Mutating a minibinder against a Vibrio DUF6988 family protein

The starting design is a 67-residue minibinder that lays two helices against a largely helical surface of its target, a DUF6988 family protein from Vibrio.

Target sequence: MTTIEKSFELSKDISKSLEGLTTSSDDKLLFPGLFHSLVIEHHRSIIVLCERQLYSSAASLIRPVFESYVKGLWFAEFAEESDFEKLRNDEFNKEFFKLVNALDKKIIMALKQQKNDIGLI

Starting design: EKKSDSSSSDGIDIIIMVTAIPAAGSAVFILYYLNKKNKKKKDDDKEDEKVKKLLKKIIKRLKDFLN

Here is the predicted structure of the unmutated complex.
């Protein structure tokens, strides 16, 4: 199978896995879900644009994919009520690299903890 | 003369590969976090097994894709 064909199969499996899920009324679940849904939509759009040989348009979505992914993770792990209020009012303006740095630190700390839990330091 | 046809094809494959990883990660997040926490009834072993099967399938598909 070509890379495009494999990618469509992955996108189909993702869509099937999510079929029937309901949205939450809780902001702490709703907004991360919306960002992650946008990631999935952008990924599908990239595949379609590549299939149509619209490569510059597909490439333009790479950054939105990663931005939406990082925001989805950040709002799930770090966002406080004031951040959700800002997001609802289109006033959320935290710099992207700060979102990445916060997540990066948490991942590094989690990996260190996992090594310690295995034992023999 | 022109060269680099494989360079064009490699670029497309890279774009698709690097975006497939966050797409699978987002699907895992939605299945794990939103499905379980949104419904939360915690004692539904059948629902938990269904979610585990879906997560394993997505991860397997991603591994096959990156291979």
């Amino acid at each position: 199978m070509t890379t495009i064909e494999k990618s469509f199969e992955l996108s189909k499996d993702i869509s099937k896995s999510l079929e029937g899920l309901t949205t939450s009324s809780d902001d702490k679940l709703l907004f991360p879900g919306l960002f992650h849904s946008l990631v999935i939509e952008h990924h599908r759009s990239i595949i379609v644009l590549c299939e149509r040989q619209l490569y510059s348009s597909a490439a333009s979505l790479i950054r939105p994919v990663f931005e939406s992914y990082v925001k989805g993770l950040w709002f799930a792990e770090f966002a406080e009520e004031s951040d959700f209020e800002k997001l609802r009012n289109d006033e959320f303006n935290k710099e992207f690299f700060k979102l990445v740095n916060a997540l990066d630190k948490k991942i590094i700390m989690a990996l260190k903890q996992q090594k310690n839990d295995i034992g023999l330091i | 003369e022109k060269k680099s046809d494989s360079s064009s094809s490699d670029g497309i494959d890279i774009i698709i590969m690097v975006t497939a990883i966050p797409a699978a990660g987002s699907a895992v997040f939605i299945l794990y976090y939103l499905n379980k926490k949104n419904k939360k009834k915690k004692d539904d072993d059948k629902e938990d097994e269904k979610v585990k099967k879906l997560l394993k399938k997505i991860i397997k598909r991603l591994k096959d894709f990156l291979n």

The first helix makes most of the contacts, chiefly nonpolar ones, and its Ser26 hydrogen-bonds to target His36. The second adds Phe65 and salt bridges from Lys57 and Arg61 to target Asp13. Target residues are always identified as such; all others are the binder's.

Nothing here is measured: every structure and binding outcome is a model's prediction. Each step mutates the current lead, the best design so far.

Q: Would Thr19 to Ala, Ala24 to Leu, Ala27 to Met and Asn38 to His be worth keeping?

A: No, predicted binding declines, and the starting design stays. Leu24 and Met27 add packing around target Ile14, but Ala19 only grazes target Ile46, Ile62 and Val65, where threonine rests. His38 contributes little contact. Crowding by the larger residues is one possible cause, though no mutation is isolated.

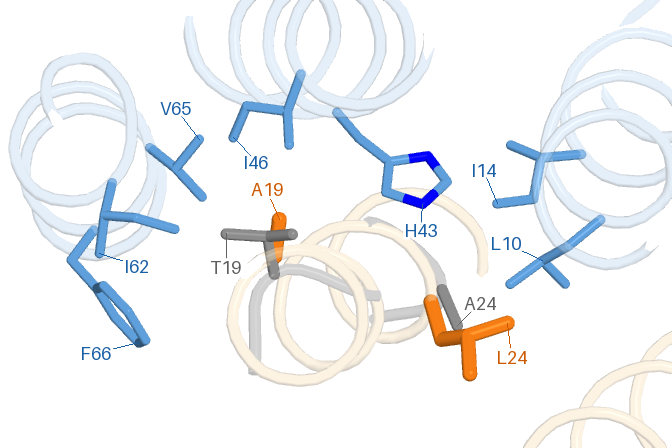
Thr19 to Ala and Ala24 to Leu, old side chains gray and new orange, with target residues including Leu10, Ile14 and Ile46 in blue. These views use one predicted model apiece and draw its polar contacts as dashes; a bond that most other predictions lack is treated as absent in the text.

Q: With Glu1 to Asn and Ile16 to Leu, is binding tightened or loosened?

A: Tightened, by the prediction, and both mutations carry forward. Leu16 keeps target Thr3 and Ile4 and trades target Cys50 for Ile47. Position 1 has no lasting contact, so the likelier explanation is that leucine's different branching suits this mostly nonpolar patch.

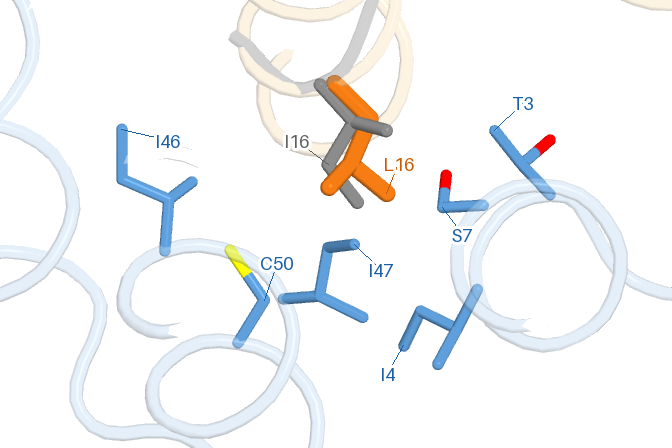
Ile16 to Leu, with target Thr3, Ile4, Ile47 and Cys50.

Q: Is Ala27 to Arg with Asn38 to Ala a downgrade from the current lead?

A: Yes, a large predicted downgrade, so it is discarded. Arg27 hydrogen-bonds to target Ser17 but puts a bulky, charged residue against target Ile14, where alanine sits. Ala38 loses asparagine's hydrogen bond to the backbone of target Thr22. Either change could be costly.

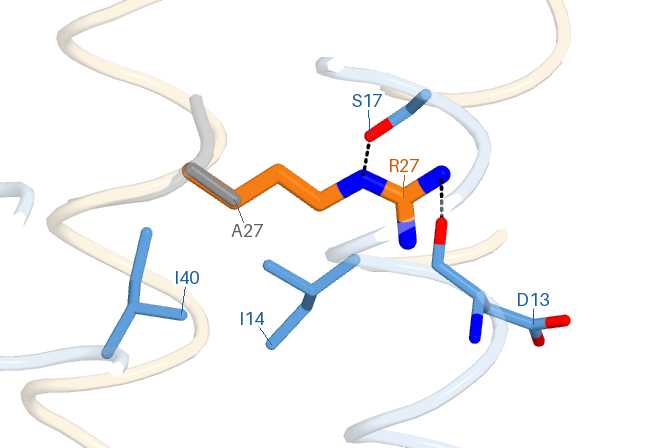
Ala27 to Arg, with target Asp13, Ile14 and Ser17.

Q: In what direction, if any, would Pro22 to Glu and Arg61 to Asp move binding?

A: Computed binding stays put, as does the lead. Glu22 loses target Phe66, and Asp61 replaces the salt bridge to target Asp13 with neighboring negative charges. The contacts do not explain why this is tolerated.

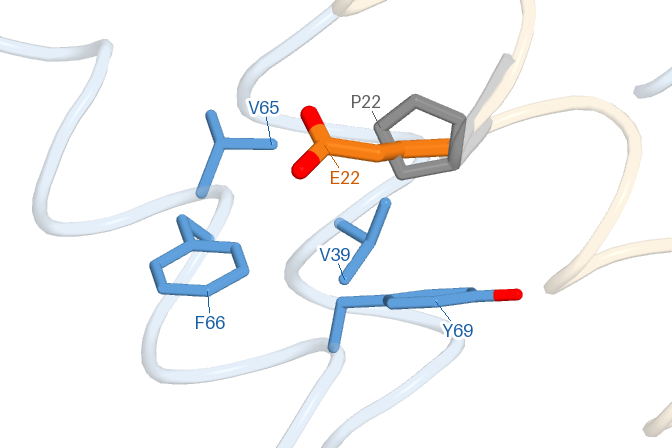
Pro22 to Glu, with target Val65, Phe66 and Tyr69.

Q: Do Lys3 to Ile, Leu16 to Tyr, Leu31 to Val and Leu34 to Trp reduce affinity?

A: Yes, predicted affinity decreases, and none is kept. Tyr16 adds target Ser7 and Cys50, Val31 loses target Leu18, and Trp34 leaves target Leu29 for the target loop from Leu21 to Ser24. Position 3 stays free. The rings may fit less well than leucine, or valine may be too short.

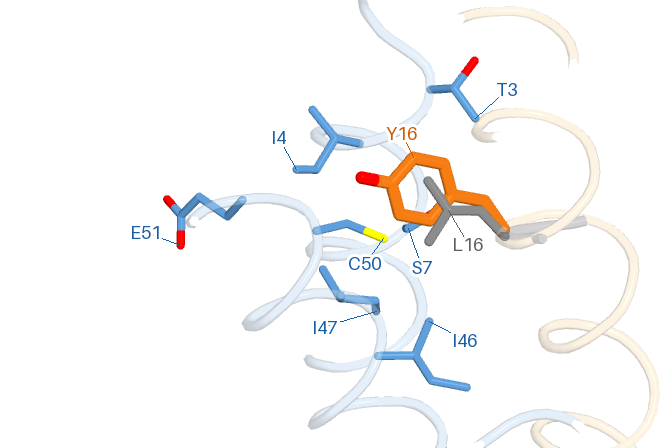
Leu16 to Tyr, with target Thr3, Ile4, Ser7, Ile47 and Cys50.

Q: If the binder carried Lys3 to Glu and Pro22 to Phe, would binding get stronger?

A: No, modelled binding stays about the same, and the lead stands. Phe22 meets target Val65, Phe66 and Tyr69 just as proline does, so its ring finds no new partner. Glu3 has no steady partner at all.

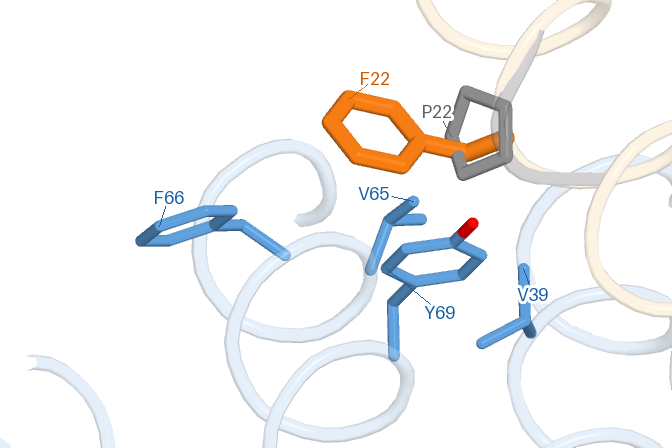
Pro22 to Phe, with target Val65, Phe66 and Tyr69.

Q: Are Asp13 to Glu, Thr19 to Ala, Phe29 to Ser and Tyr33 to Leu worth adopting?

A: Not especially; predicted binding barely changes, and they are left out. Glu13 preserves the hydrogen bond to target Thr3, while Ala19 retains only target Ile46. Ser29 gives up target Pro32 and Ala76, but Leu33 covers both, perhaps compensating.

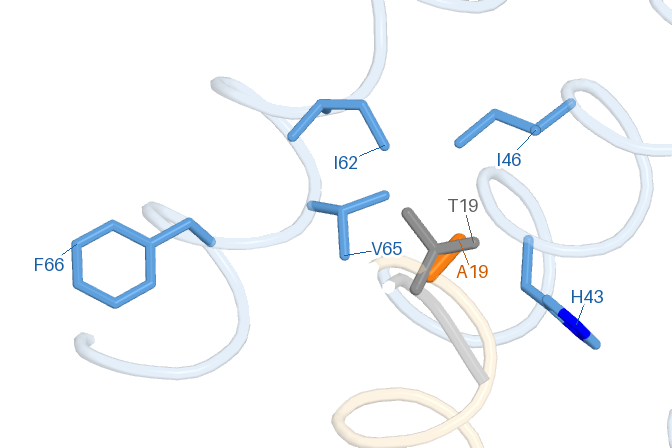
Thr19 to Ala, with target Ile46, Ile62 and Val65.

Q: Do Ile12 to Pro, Leu54 to Asn, Lys57 to Phe and Arg61 to Lys tighten or loosen binding?

A: They tighten it in the model, and all four enter the lead. Asn54 adds a hydrogen bond to the backbone of target Ser17, which leucine's side chain cannot make. Pro12 keeps target Tyr55, while Leu16 takes over its contact with target Cys50. Phe57 and Lys61 lie against target Asp13, and the Arg61 salt bridge is gone. The new hydrogen bond may help, but its share is unknown.

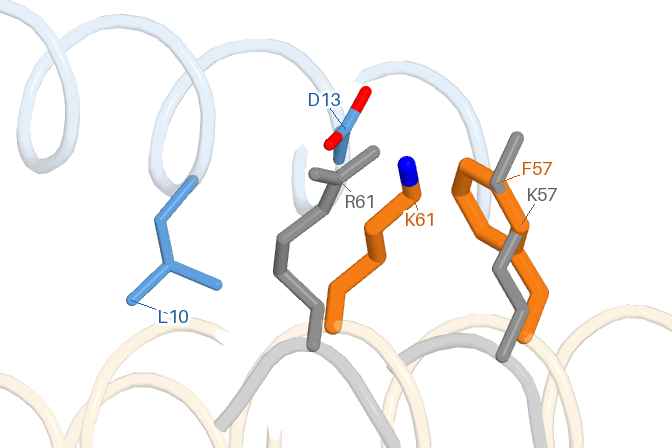
Arg61 to Lys and Lys57 to Phe, with target Leu10 and Asp13.

Q: Should Ile30 to Tyr with Tyr33 to Leu be considered a downgrade?

A: No, the prediction is essentially a lateral move, leaving the lead unchanged. Tyr30 keeps target Leu18 and exchanges target His36 for Leu29, Pro32 and Gly33. Leu33 also reaches target Pro32, but Phe29 loses target His36. Gains and losses may cancel.

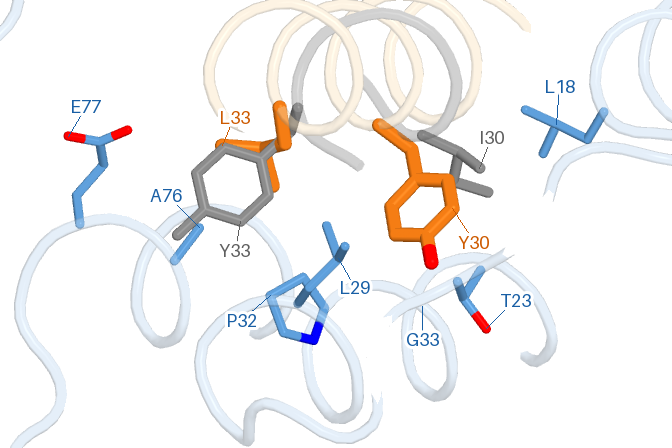
Ile30 to Tyr and Tyr33 to Leu, with target Leu18, Leu29, Pro32 and Ala76.

Q: Which way, if any, do Thr19 to Ala and Phe57 to Leu move binding?

A: Downward, as computed, so both are dropped. Ala19 loses target Val65, and Leu57 gives up the ring's contact with target Asp13. Ile58 and Phe65 also shed contacts, suggesting a less well seated second helix.

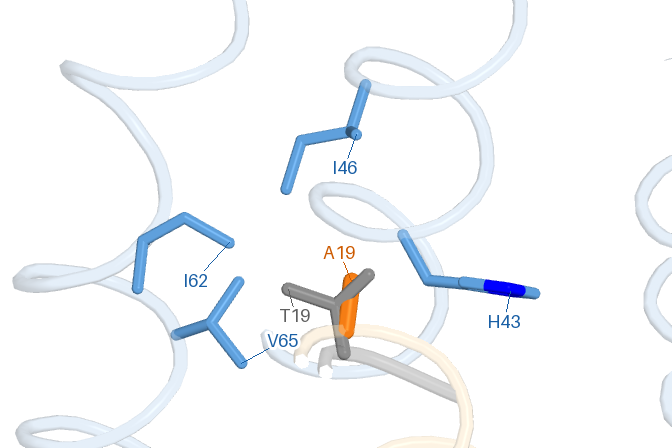
Thr19 to Ala, with target His43, Ile46, Ile62 and Val65.

Q: Do Ala24 to Val and Leu62 to Phe reduce affinity?

A: No, predicted affinity increases, and this becomes the current lead. Alanine only brushes target Ile14, whereas Val24 settles against target Leu10. Position 62 merely grazes that leucine before and after. Valine filling a small nonpolar gap is the more plausible cause, though neither mutation is tested alone.

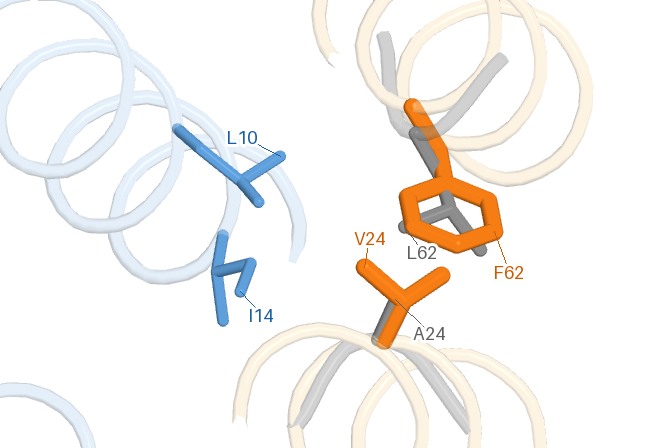
Ala24 to Val and Leu62 to Phe, with target Leu10 and Ile14.

Q: Would Lys3 to Phe and Gly11 to Phe make binding stronger?

A: No, expected binding is about the same, and neither is retained. Position 3 remains off the interface. Phe11 reaches target Tyr55, which glycine does not, so an added contact need not bring a gain.

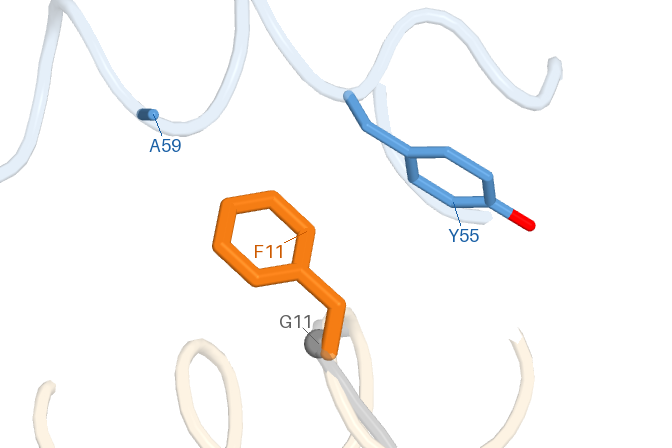
Gly11 to Phe, with target Tyr55 and Ala59.

Q: Would Lys3 to Phe with Thr19 to Ala be worth keeping?

A: Not especially; computed binding hardly moves, and the lead stays. Phe3 again has no partner. Ala19 touches target Ile46 as threonine does, while Ile15 gains target Ala58 and Val18 gains target Ile62. Alanine thus seems tolerable here, which points to its companion mutations, such as Phe57 to Leu, in the earlier declines.

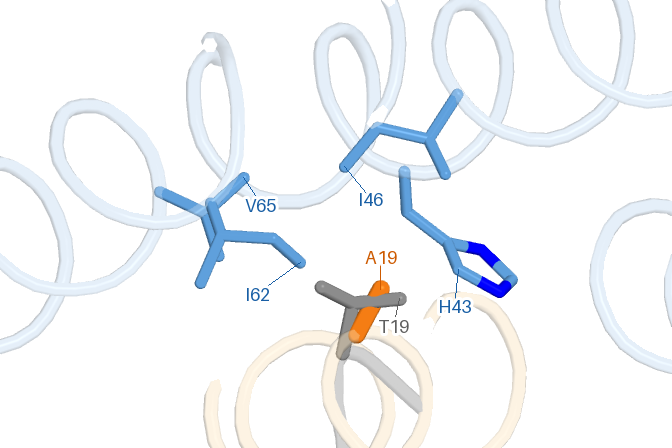
Thr19 to Ala, with target His43, Ile46, Ile62 and Val65.

Q: With Asp13 to Glu and Pro22 to Phe, is binding tightened or loosened?

A: Neither, according to the model, so the lead holds. Glu13 keeps the hydrogen bond to target Thr3. Phe22 gains target Phe66 as Val18 loses it, which may simply transfer the packing.

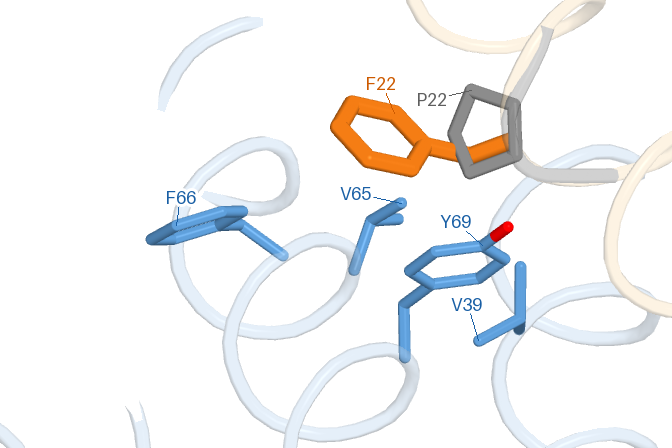
Pro22 to Phe, with target Val65, Phe66 and Tyr69.

Q: Is the variant with Asp13 to Asn, Ile30 to Val, Asn38 to His and Ile58 to Thr a downgrade?

A: Yes, a predicted downgrade, and it is set aside. Asn13 and Val30 keep the same partners, but His38 loses the hydrogen bond to the backbone of target Thr22. Thr58 swaps packing against target Asp13 and Ile14 for a hydrogen bond to target Ser17. The losses at 38 and 58 are the likelier causes.

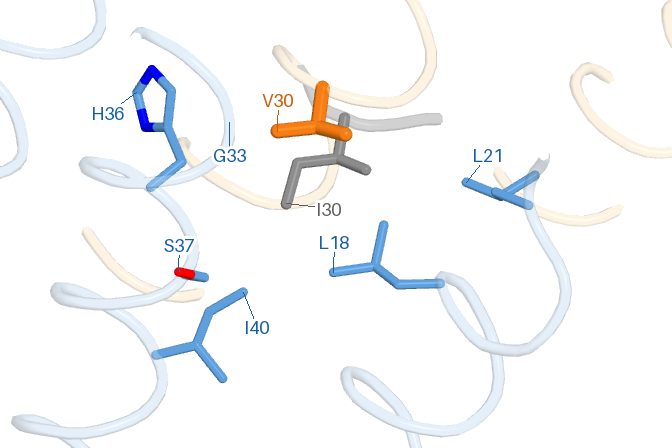
Ile30 to Val, with target Leu18, His36 and Ile40.

Q: In what direction would Ile15 to Leu, Ala23 to Ser, Ser26 to Ile and Phe65 to Ser move binding, if at all?

A: Sharply downward in the prediction, so none carries forward. Leu15 adds target Cys50, and Ser23 hydrogen-bonds to target His43. However, Ile26 cannot make serine's hydrogen bond to target His36, and Ser65 largely abandons the ring's packing against target Lys6, Ser7 and Leu10. These losses plausibly outweigh the additions.

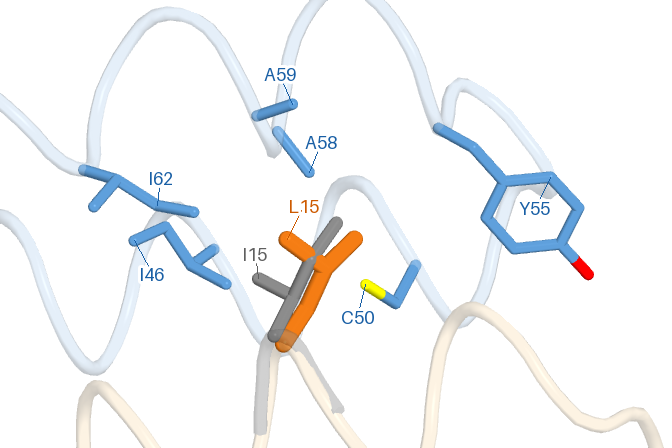
Ile15 to Leu, with target Cys50, Ala59 and Ile62.

Q: Do Ile15 to Val, Leu16 to Val, Ser26 to Met and Ile30 to Val reduce affinity?

A: Yes, modelled affinity falls, and the lead is unchanged. Val15 trades target Ala59 for Cys50, the shorter Val16 loses target Thr3 and Ile4, and Val30 keeps its partners. Met26 lacks the hydrogen bond to target His36. Both variants replacing Ser26 fare worse, suggesting, without proving, that its small hydroxyl side chain matters.

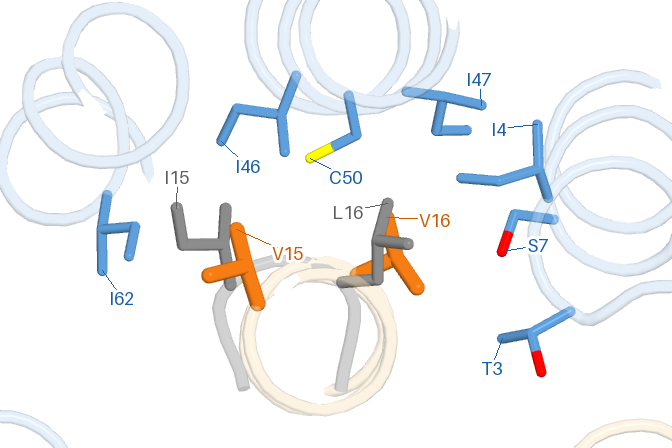
Leu16 to Val and Ile15 to Val, with target Thr3, Ile4, Ile47, Cys50 and Ile62.

The best design overall combines Glu1 to Asn, Ile12 to Pro, Ile16 to Leu, Ala24 to Val, Leu54 to Asn, Lys57 to Phe, Arg61 to Lys and Leu62 to Phe. It is predicted to bind far better than the start, with a confidently modelled interface.

Final design: NKKSDSSSSDGPDIILMVTAIPAVGSAVFILYYLNKKNKKKKDDDKEDEKVKKNLKFIIKKFKDFLN

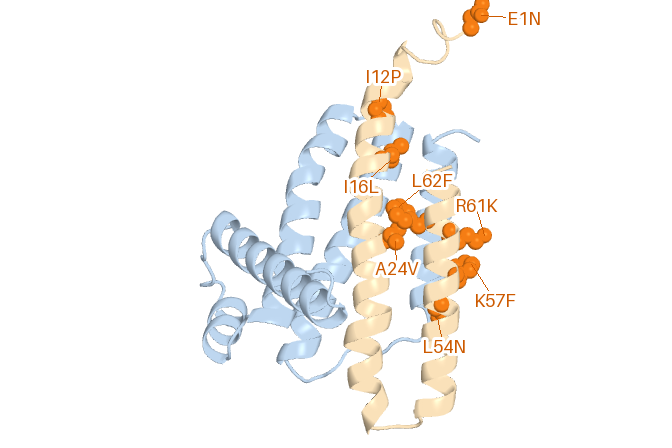
The whole final complex, target pale blue and binder pale orange, with side chains that differ from the start as orange spheres.

For this target, the predictions favor a first helix with modestly sized nonpolar side chains: Leu16 against target Ile4 and Ile47, Val24 against target Leu10, a small Ala27 against target Ile14, and Ile30 and Leu31 against target Leu18. On the second helix they favor substantial packing residues, namely Phe57, Ile58 and Phe65. Polar side chains appear useful at Ser26, facing target His36, and at Asn38 and Asn54, facing the target backbone.

Positions 3, 11, 13, 19 and 22 seem more permissive, and the salt bridges to target Asp13 seem dispensable. The predictions disfavor variants with long side chains at 27, tyrosine or valine at 16, smaller residues at 57, 58 or 65, or no hydrogen bond at 26 or 38. Because every step combines mutations, each of these preferences remains an inference.